Student: The target is uS17, a small ribosomal subunit protein from Syntrophobacter fumaroxidans. The site covers several of its beta strands and nearby loops, and the binder is an antibody Fv.

Target: MEEQKSGRKTRVGRVLSNKMDKTVVVVVERLIHHPQYHKFIRRQNKFKAHDAQNACRVGDRVIIEESRPISKDKRWVVVQVLDKAVI

Starting binder: VH: EVQLVQSGAEVKKPGSSVKVSCKASGYTFKYYAMHWVRQAPGQGLEWIGEIIAVNDETNYNQKFKDRATLTVDKSTSTAYMELSSLRSEDTAVYYCARNGYNLETHTLFAIWGQGTLVTVSS VL: DIQMTQSPSSVSASVGDRVTITCKASQGIGYYLAWYQQKPGKSPKLLIYATGNLMSGVPSRFSDSGSGTDFTLTISSLQPEDFATYFCQQSLGGTFTFGGGTKVEIK

Computed backbone of the complex, before any changes:
Amino acid sequence: MEEQKSGRKTRVGRVLSNKMDKTVVVVVERLIHHPQYHKFIRRQNKFKAHDAQNACRVGDRVIIEESRPISKDKRWVVVQVLDKAVI
Amino acid sequence: EVQLVQSGAEVKKPGSSVKVSCKASGYTFKYYAMHWVRQAPGQGLEWIGEIIAVNDETNYNQKFKDRATLTVDKSTSTAYMELSSLRSEDTAVYYCARNGYNLETHTLFAIWGQGTLVTVSS
Amino acid sequence: DIQMTQSPSSVSASVGDRVTITCKASQGIGYYLAWYQQKPGKSPKLLIYATGNLMSGVPSRFSDSGSGTDFTLTISSLQPEDFATYFCQQSLGGTFTFGGGTKVEIK
């Protein structure tokens, strides 16, 4: 068996919403160097991710992994919940 | 069987550094955070920090931020905690611990290493 | 900076006794509290997480209750293997703070 590093992307983020069945919106924050200001800036991207077991709650820190399209807007799967959030 | 096996006890002089290893087995290493917690003799537990194996993201307790360094080697499924500028009050048992949530059963799954005694002699 | 105040620091009890241990959080943590058991020379063992969720293999004599800031662990009928130190731990949003511990020992 030829073992290759997965080309699938992973992201660590927090659950922003879980209003849809088996689907969460995850926000991922990155620091990007801004050459004009010689500073780092925060950039946020939102991802729809599949949560087959409805295990996630708003504020949970999660790992999402790129997958084949599950639906039109959903190409990510929740693979782990790292910690449970505050209500 | 999920296991975390830590390196052996160490005796250090003040001002030196220590690096404790934690070898993981029985799970997909990259999908979890590894936490480090210490316990001074007769005292409670104190969180040092965490490292998320998939992207090497670290979060530190502010108390240790300037002295602790957490790393992972994904090829050997091993996490490391290095603590520099050691003092006598750093004498403690150091634990690695993995937190994880089982998505199918909706249960937390926490595993601790056996602990590593670090003694800093004055 | 969520401080956990655990009491009592020790309990002297007999087999069969009901033992109650309390933790107070310095601010609201909802139900995100865990309880650990630690025996001498051993690593901590998670008993209960997120208030009310018993880990697999933990005897039903262990239970907890609480929300917000005030939490309790109860051992309904103490057994010889329950003599240990117990810690609470808040699990609020990626920060981790432990209580000072409660040593349960033979009267």
């Amino acid at each position: 068996m030829e073992e290759q590093k997965s080309g699938r992307k992973t992201r660590v983020g927090r659950v922003l919403s879980n209003k849809m069945d088996k689907t969460v919106v995850v926000v991922v924050e990155r620091l990007i160097h801004h050459p004009q200001y010689h500073k780092f800036i925060r950039r946020q991207n939102k991802f729809k991710a599949h949560d087959a077991q409805n295990a996630c709650r708003v504020g949970d820190r999660v790992i999402i992994e790129e997958s084949r399209p599950i639906s039109k807007d959903k190409r990510w799967v929740v693979v782990q919940v790292l910690d449970k959030a505050v209500i | 069987e999920v296991q975390l096996v830590q390196s052996g006890a160490e005796v250090k002089k003040p001002g030196s550094s220590v690096k404790v290893s934690c070898k993981a087995s029985g799970y997909t290493f990259k999908y979890y955070a590894m936490h480090w917690v210490r316990q001074a003799p007769g005292q409670g537990l104190e969180w040092i920090g965490e490292i998320i194996a998939v992207n090497d993201e670290t979060n530190y307790n502010q108390k240790f931020k300037d002295r602790a360094t957490l790393t992972v080697d994904k090829s050997t499924s091993t996490a490391y905690m290095e603590l520099s500028s050691l003092r006598s009050e750093d004498t403690a048992v150091y634990y690695c611990a993995r937190n994880g949530y089982n998505l199918e059963t909706h249960t937390l799954f926490a595993i601790w290493g056996q602990g590593t005694l670090v003694t800093v002699s004055s | 900076d969520i401080q956990m105040t655990q009491s009592p620091s020790s309990v002297s009890a007999s087999v069969g006794d009901r033992v109650t241990i309390t933790c107070k959080a310095s601010q609201g943590i909802g139900y995100y509290l865990a309880w650990y058991q630690q025996k001498p020379g051993k690593s901590p063992k998670l008993l209960i997480y997120a208030t009310g969720n018993l880990m697999s293999g933990v005897p039903s004599r262990f239970s907890d209750s609480g929300s917000g800031t005030d939490f309790t662990l109860t051992i309904s009928s103490l057994q010889p293997e329950d003599f240990a130190t117990y810690f609470c731990q808040q699990s609020l949003g990626g920060t981790f703070t432990f209580g000072g511990g409660t040593k349960v020992e033979i009267k």

What holds them together?

Tutor: All structures and binding changes here are computed predictions, not laboratory measurements. H: and L: mark the binder's heavy and light chains, each numbered sequentially; unprefixed residues are the target's.

H:Ile52 and H:Val54 cover a largely hydrophobic patch of Thr10, Val12, Ile63 and Leu82. H:Glu50 forms a salt bridge with Arg61, H:Tyr31 hydrogen-bonds to Glu65, and L:Tyr32 lies along Lys84 to Val86. Each candidate is compared with its parent, the best design so far.

Student: So if I introduce H:N55L, H:E104P, L:L33Q and L:G94Y, does predicted binding go down? H:Asn55 grazes Val12, H:Glu104 grazes Gln53 and L:Gly94 grazes Asp83, while L:Leu33 has no stable contact.

Tutor: Yes, it drops sharply. The complex is too uncertain to show new contacts or single out a substitution.

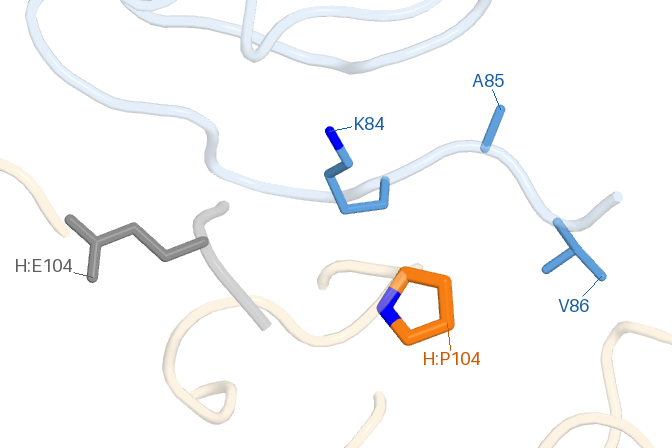
H:E104P is shown with Lys84, Ala85 and Val86, with the old side chain gray, the new one orange and target residues blue. Throughout, dashed lines are the polar contacts of just the one model drawn; only those that persist from model to model count as bonds in the text.

Student: Do H:G100L, H:Y101F and H:H106K reduce predicted affinity? H:Gly100 brushes Gln80. H:Tyr101 meets Ala55, Val81 and Lys84, and its backbone hydrogen-bonds to Gln80. H:His106 rests on Gln53 and Ala55, hydrogen-bonding to the Gln53 backbone.

Tutor: Yes, it seems to decrease greatly, and no reliable arrangement emerges. Three changes within CDR-H3 may disturb the loop's shape.

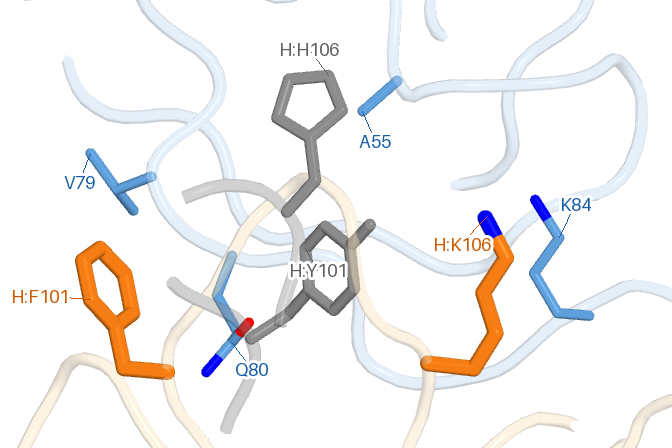
H:Y101F and H:H106K are shown with Ala55, Val79, Gln80 and Lys84.

Student: Tell me whether H:G100L with H:E104R and L:L92M loses or gains predicted affinity. The original heavy residues only skim Gln80 and Gln53, and L:Leu92 has no lasting contact.

Tutor: It loses a great deal, again without a dependable structure. H:G100L is a suspect, though it is not isolated.

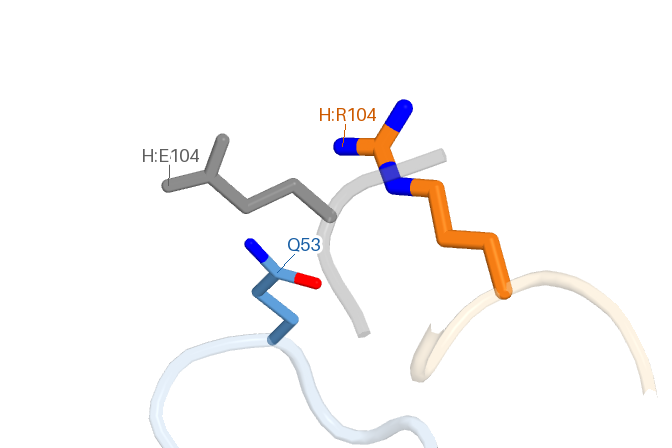
H:E104R is shown with Gln53.

Student: Might H:N55L alone, replacing the asparagine that grazes Val12, be expected to bind more poorly?

Tutor: Yes, much poorer binding is expected. The placement is too doubtful for contacts to explain it, but perhaps asparagine supports the CDR-H2 turn in this parent.

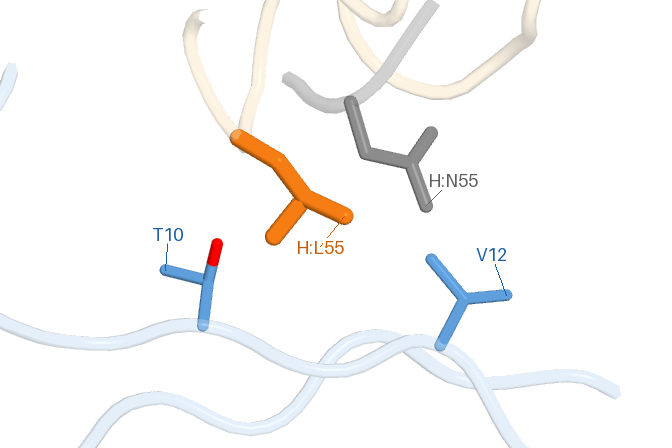
H:N55L is shown with Thr10 and Val12.

Student: If I introduce H:I52V, H:Y101V and L:L92D, does modelled binding go down? H:Ile52 sits against Val12 and Leu82, H:Tyr101 against Ala55, Val81 and Lys84, and L:Leu92 has no regular partner.

Tutor: Yes, it drops steeply, leaving no trustworthy complex. Shrinking two packing side chains plausibly leaves too little surface buried.

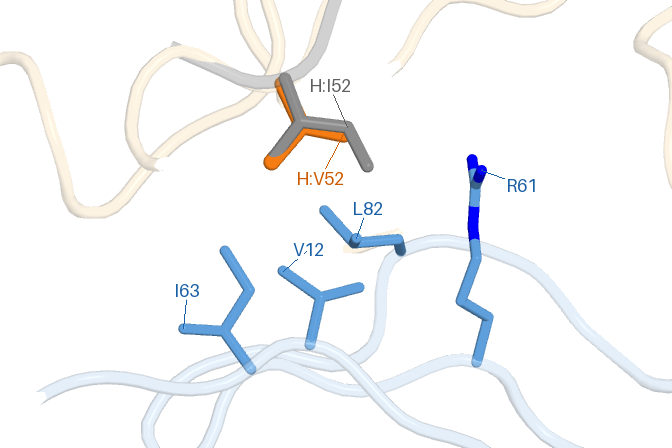
H:I52V is shown with Val12, Arg61, Ile63 and Leu82.

Student: Do H:Y101F and H:H106K reduce predicted affinity alongside L:G52N and L:G94Y? The old heavy residues engage the Val81 and Gln53 regions, L:Gly94 brushes Asp83, and L:Gly52 lacks a stable contact.

Tutor: Yes, it seems to fall greatly. With no settled arrangement the cause stays open, and the starting design remains the parent.

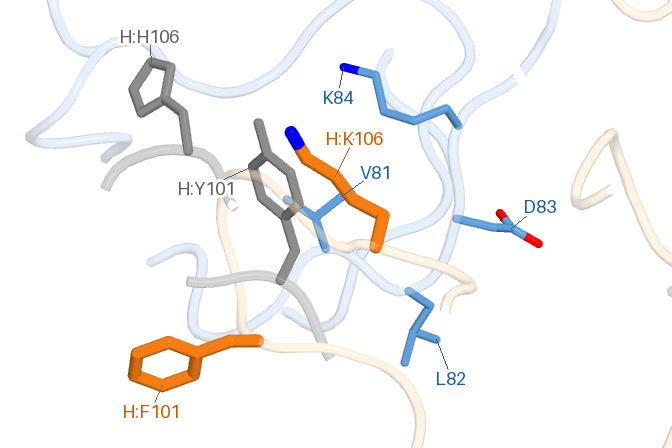
H:H106K and H:Y101F are shown with Val81, Leu82, Asp83 and Lys84.

Student: Does a candidate with H:N99F, H:E104P, H:H106K and L:L33Q lose or gain? H:Asn99 skims Leu82, H:Glu104 skims Gln53, H:His106 holds Gln53 and Ala55, and L:Leu33 has no consistent partner.

Tutor: It gains predicted affinity and becomes the parent. H:Lys106 keeps the histidine's contacts and H:Pro104 still skims Gln53. Neither H:Phe99 nor L:Gln33 steadily touches the target, and H:Tyr101 loses Ala55. The contacts don't explain the gain; proline might stiffen the loop, but all four substitutions arrive together.

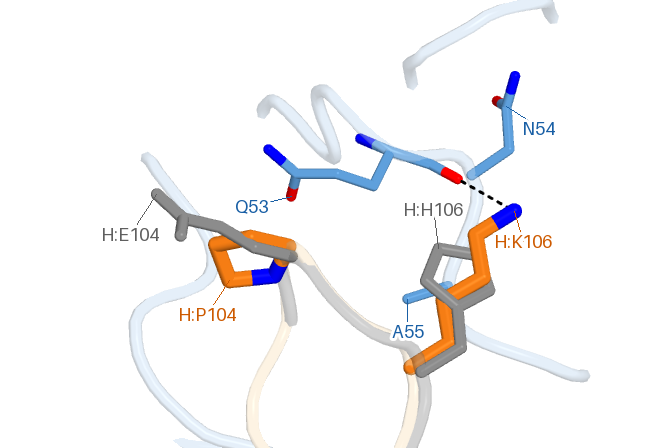
H:H106K and H:E104P are shown with Gln53, Asn54 and Ala55.

Student: Might H:N55I, H:Y101F, H:P104R and L:T51I be expected to weaken binding? H:Asn55 grazes Val12, H:Tyr101 engages Gln80 and Val81, H:Pro104 grazes Gln53, and L:Thr51 has no lasting contact.

Tutor: No, similar binding is expected, so the parent stays. H:Ile55 packs against Val12. H:Phe101 keeps the Gln80 bond and adds a backbone bond with Val81 and contact with Lys84, suggesting the hydroxyl is dispensable. Elsewhere, H:Lys30 swaps its salt bridge from Glu65 to Glu3 and L:Tyr32 loses a hydrogen bond to Ala85, so gains and losses may cancel.

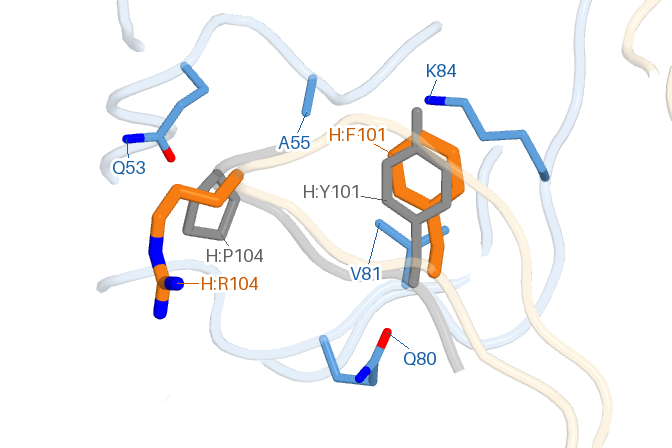
H:Y101F and H:P104R are shown with Gln53, Gln80, Val81 and Lys84.

Student: If I combine H:N55I and H:Y101F, at those same contacts, with H:G100N, does predicted binding go down? The glycine lightly touches Gln80 and Val81.

Tutor: Yes, it drops. H:Ile55 and H:Phe101 pack much as in the previous candidate, and H:Asn100 only brushes Gln80. The binder shifts, however, and despite new contacts, H:Tyr31 stops packing against Glu65 and H:Tyr32 against Gln80, which may account for the loss.

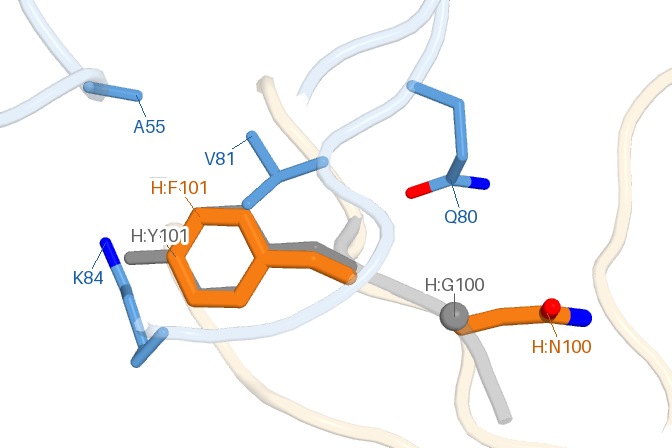
H:Y101F and H:G100N are shown with Ala55, Gln80, Val81 and Lys84.

Student: Do H:N55L, L:I29G and L:F96Y reduce predicted affinity? H:Asn55 still grazes Val12, and neither light residue has a stable contact.

Tutor: No, it seems to increase, making this the parent. The binder shifts, H:Leu55 settles against Thr10 and Val12, and L:Tyr96 hydrogen-bonds to Asp83, while H:Tyr101 loses its Gln80 bond. The added hydroxyl plausibly suits the carboxylate, and leucine the hydrophobic patch. Yet H:N55L alone harms the starting design, so its effect apparently depends on the other residues.

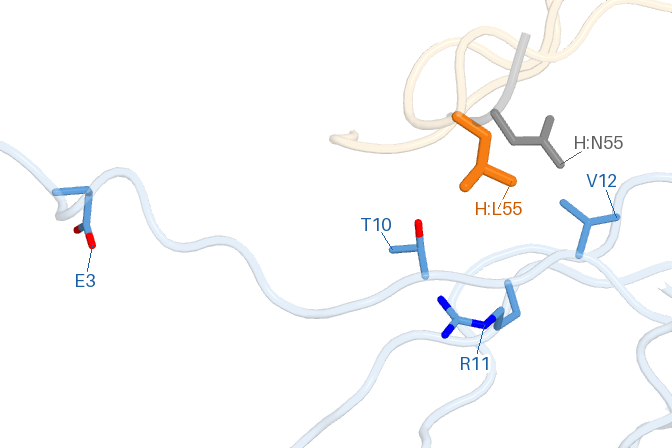
H:N55L is shown with Glu3, Thr10, Arg11 and Val12.

Student: Tell me whether H:K30R, H:N59W, H:G100I and H:Y101W bring a loss or a gain. H:Lys30 pairs with Glu65, H:Asn59 skims Arg61, H:Gly100 skims Val81 and Leu82, and H:Tyr101 lies against Val81 and Lys84.

Tutor: A large loss of affinity is predicted. H:Arg30 keeps the salt bridge, H:Trp101 keeps the packing, and H:Ile100 brushes Gln80. H:Trp59 reaches Val12 while H:Ile52 loses both Val12 and Leu82, so added bulk may crowd it off the patch.

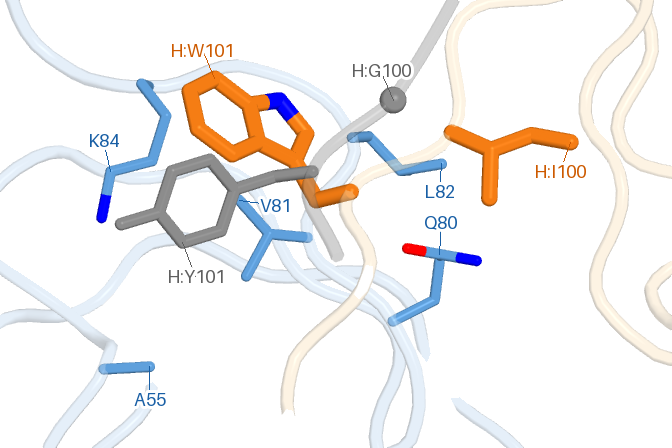
H:Y101W and H:G100I are shown with Gln80, Val81, Leu82 and Lys84.

Student: Might H:G100E alone, at that glycine near Val81 and Leu82, be expected to bind more poorly?

Tutor: No, better binding is expected, and it becomes the parent. H:Glu100 merely grazes Gln80, so the benefit is probably indirect. H:Tyr101 regains its Gln80 bond, L:Tyr32 meets Asp83 and L:Tyr49 meets Lys84, although some contacts go, including the H:Lys30 salt bridge.

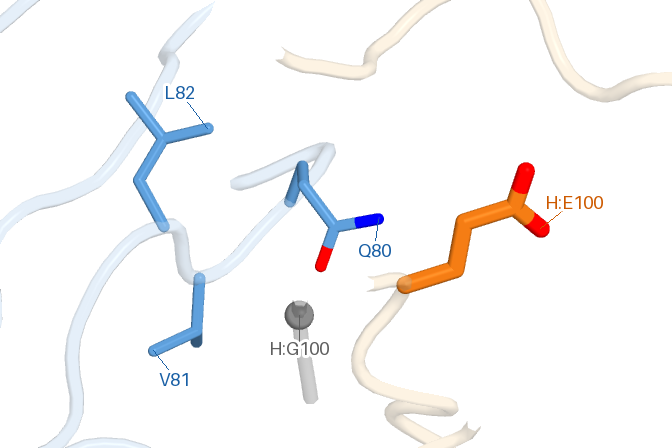
H:G100E is shown with Gln80, Val81 and Leu82.

Student: So if I introduce H:K30N, H:L103N and L:Y32E, does computed binding go down? H:Lys30 now brushes Glu65, H:Leu103 covers Val78 and Val79, and L:Tyr32 rests on Asp83.

Tutor: Yes, it drops sharply, and the binder shifts. H:Asn30 hydrogen-bonds to Glu3, H:Asn103 moves to Ala55 and Val81, L:Glu32 sits near Asp83, and H:Ile52 loses Val12. Repulsion between the acids and lost hydrophobic packing probably both contribute.

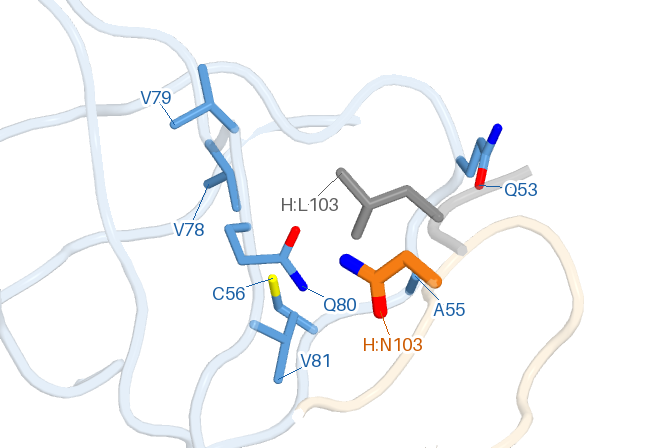
H:L103N is shown with Ala55, Val78, Val79 and Val81.

Student: Do H:L55I, H:Y101F, H:P104R and L:T51I reduce predicted affinity? H:Leu55 spans Thr10 to Val12, H:Tyr101 engages Gln80, Val81 and Lys84, H:Pro104 skims Gln53, and L:Thr51 skims Val86.

Tutor: No, it seems steady, so the parent stays. H:Ile55 gives up Arg11, L:Ile51 packs against Val86, and the other two keep their predecessors' contacts. These small trades probably balance.

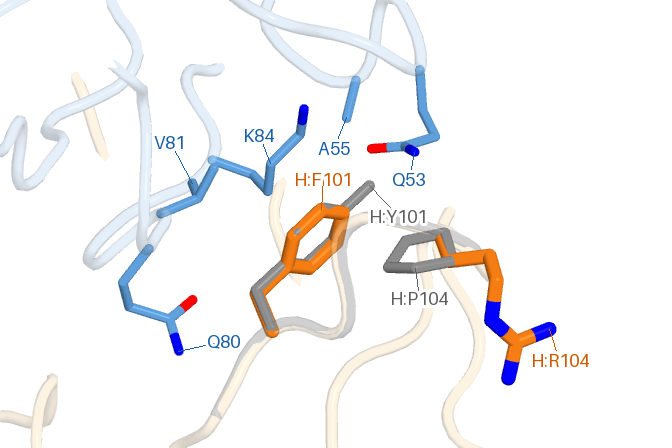
H:Y101F and H:P104R are shown with Gln53, Gln80, Val81 and Lys84.

Student: Which design is best overall?

Tutor: The one carrying H:N55L, H:N99F, H:G100E, H:E104P, H:H106K, L:I29G, L:L33Q and L:F96Y. It is predicted to bind far better than the start, with moderate confidence in its interface.

Its sequence: VH: EVQLVQSGAEVKKPGSSVKVSCKASGYTFKYYAMHWVRQAPGQGLEWIGEIIAVLDETNYNQKFKDRATLTVDKSTSTAYMELSSLRSEDTAVYYCARFEYNLPTKTLFAIWGQGTLVTVSS VL: DIQMTQSPSSVSASVGDRVTITCKASQGGGYYQAWYQQKPGKSPKLLIYATGNLMSGVPSRFSDSGSGTDFTLTISSLQPEDFATYFCQQSLGGTYTFGGGTKVEIK

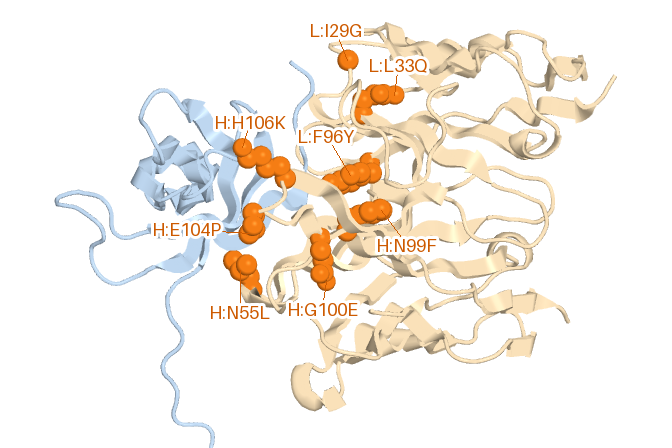
The whole final complex shows the target in pale blue, the binder in pale orange and the substituted side chains as orange spheres.

Student: What does this target want from a binder?

Tutor: The predictions favor aliphatic side chains on its strands: H:Ile52, H:Val54 and, in a suitable background, H:Leu55 over Thr10, Val12, Ile63 and Leu82, with H:Leu103 over Val78 and Val79. They favor an aromatic ring against Val81 and Lys84, where H:Tyr101 and H:Phe101 can both serve.

Around this core they favor matched polar partners: H:Glu50 for Arg61, L:Tyr96 for Arg61 and Asp83, H:Tyr31 for Glu65, and H:Lys106 for the Gln53 backbone. H:Glu100 helps despite little contact.

They appear to disfavor shrinking or crowding the core, making H:Leu103 polar, and placing an acid beside Asp83, though each warning comes from combined substitutions.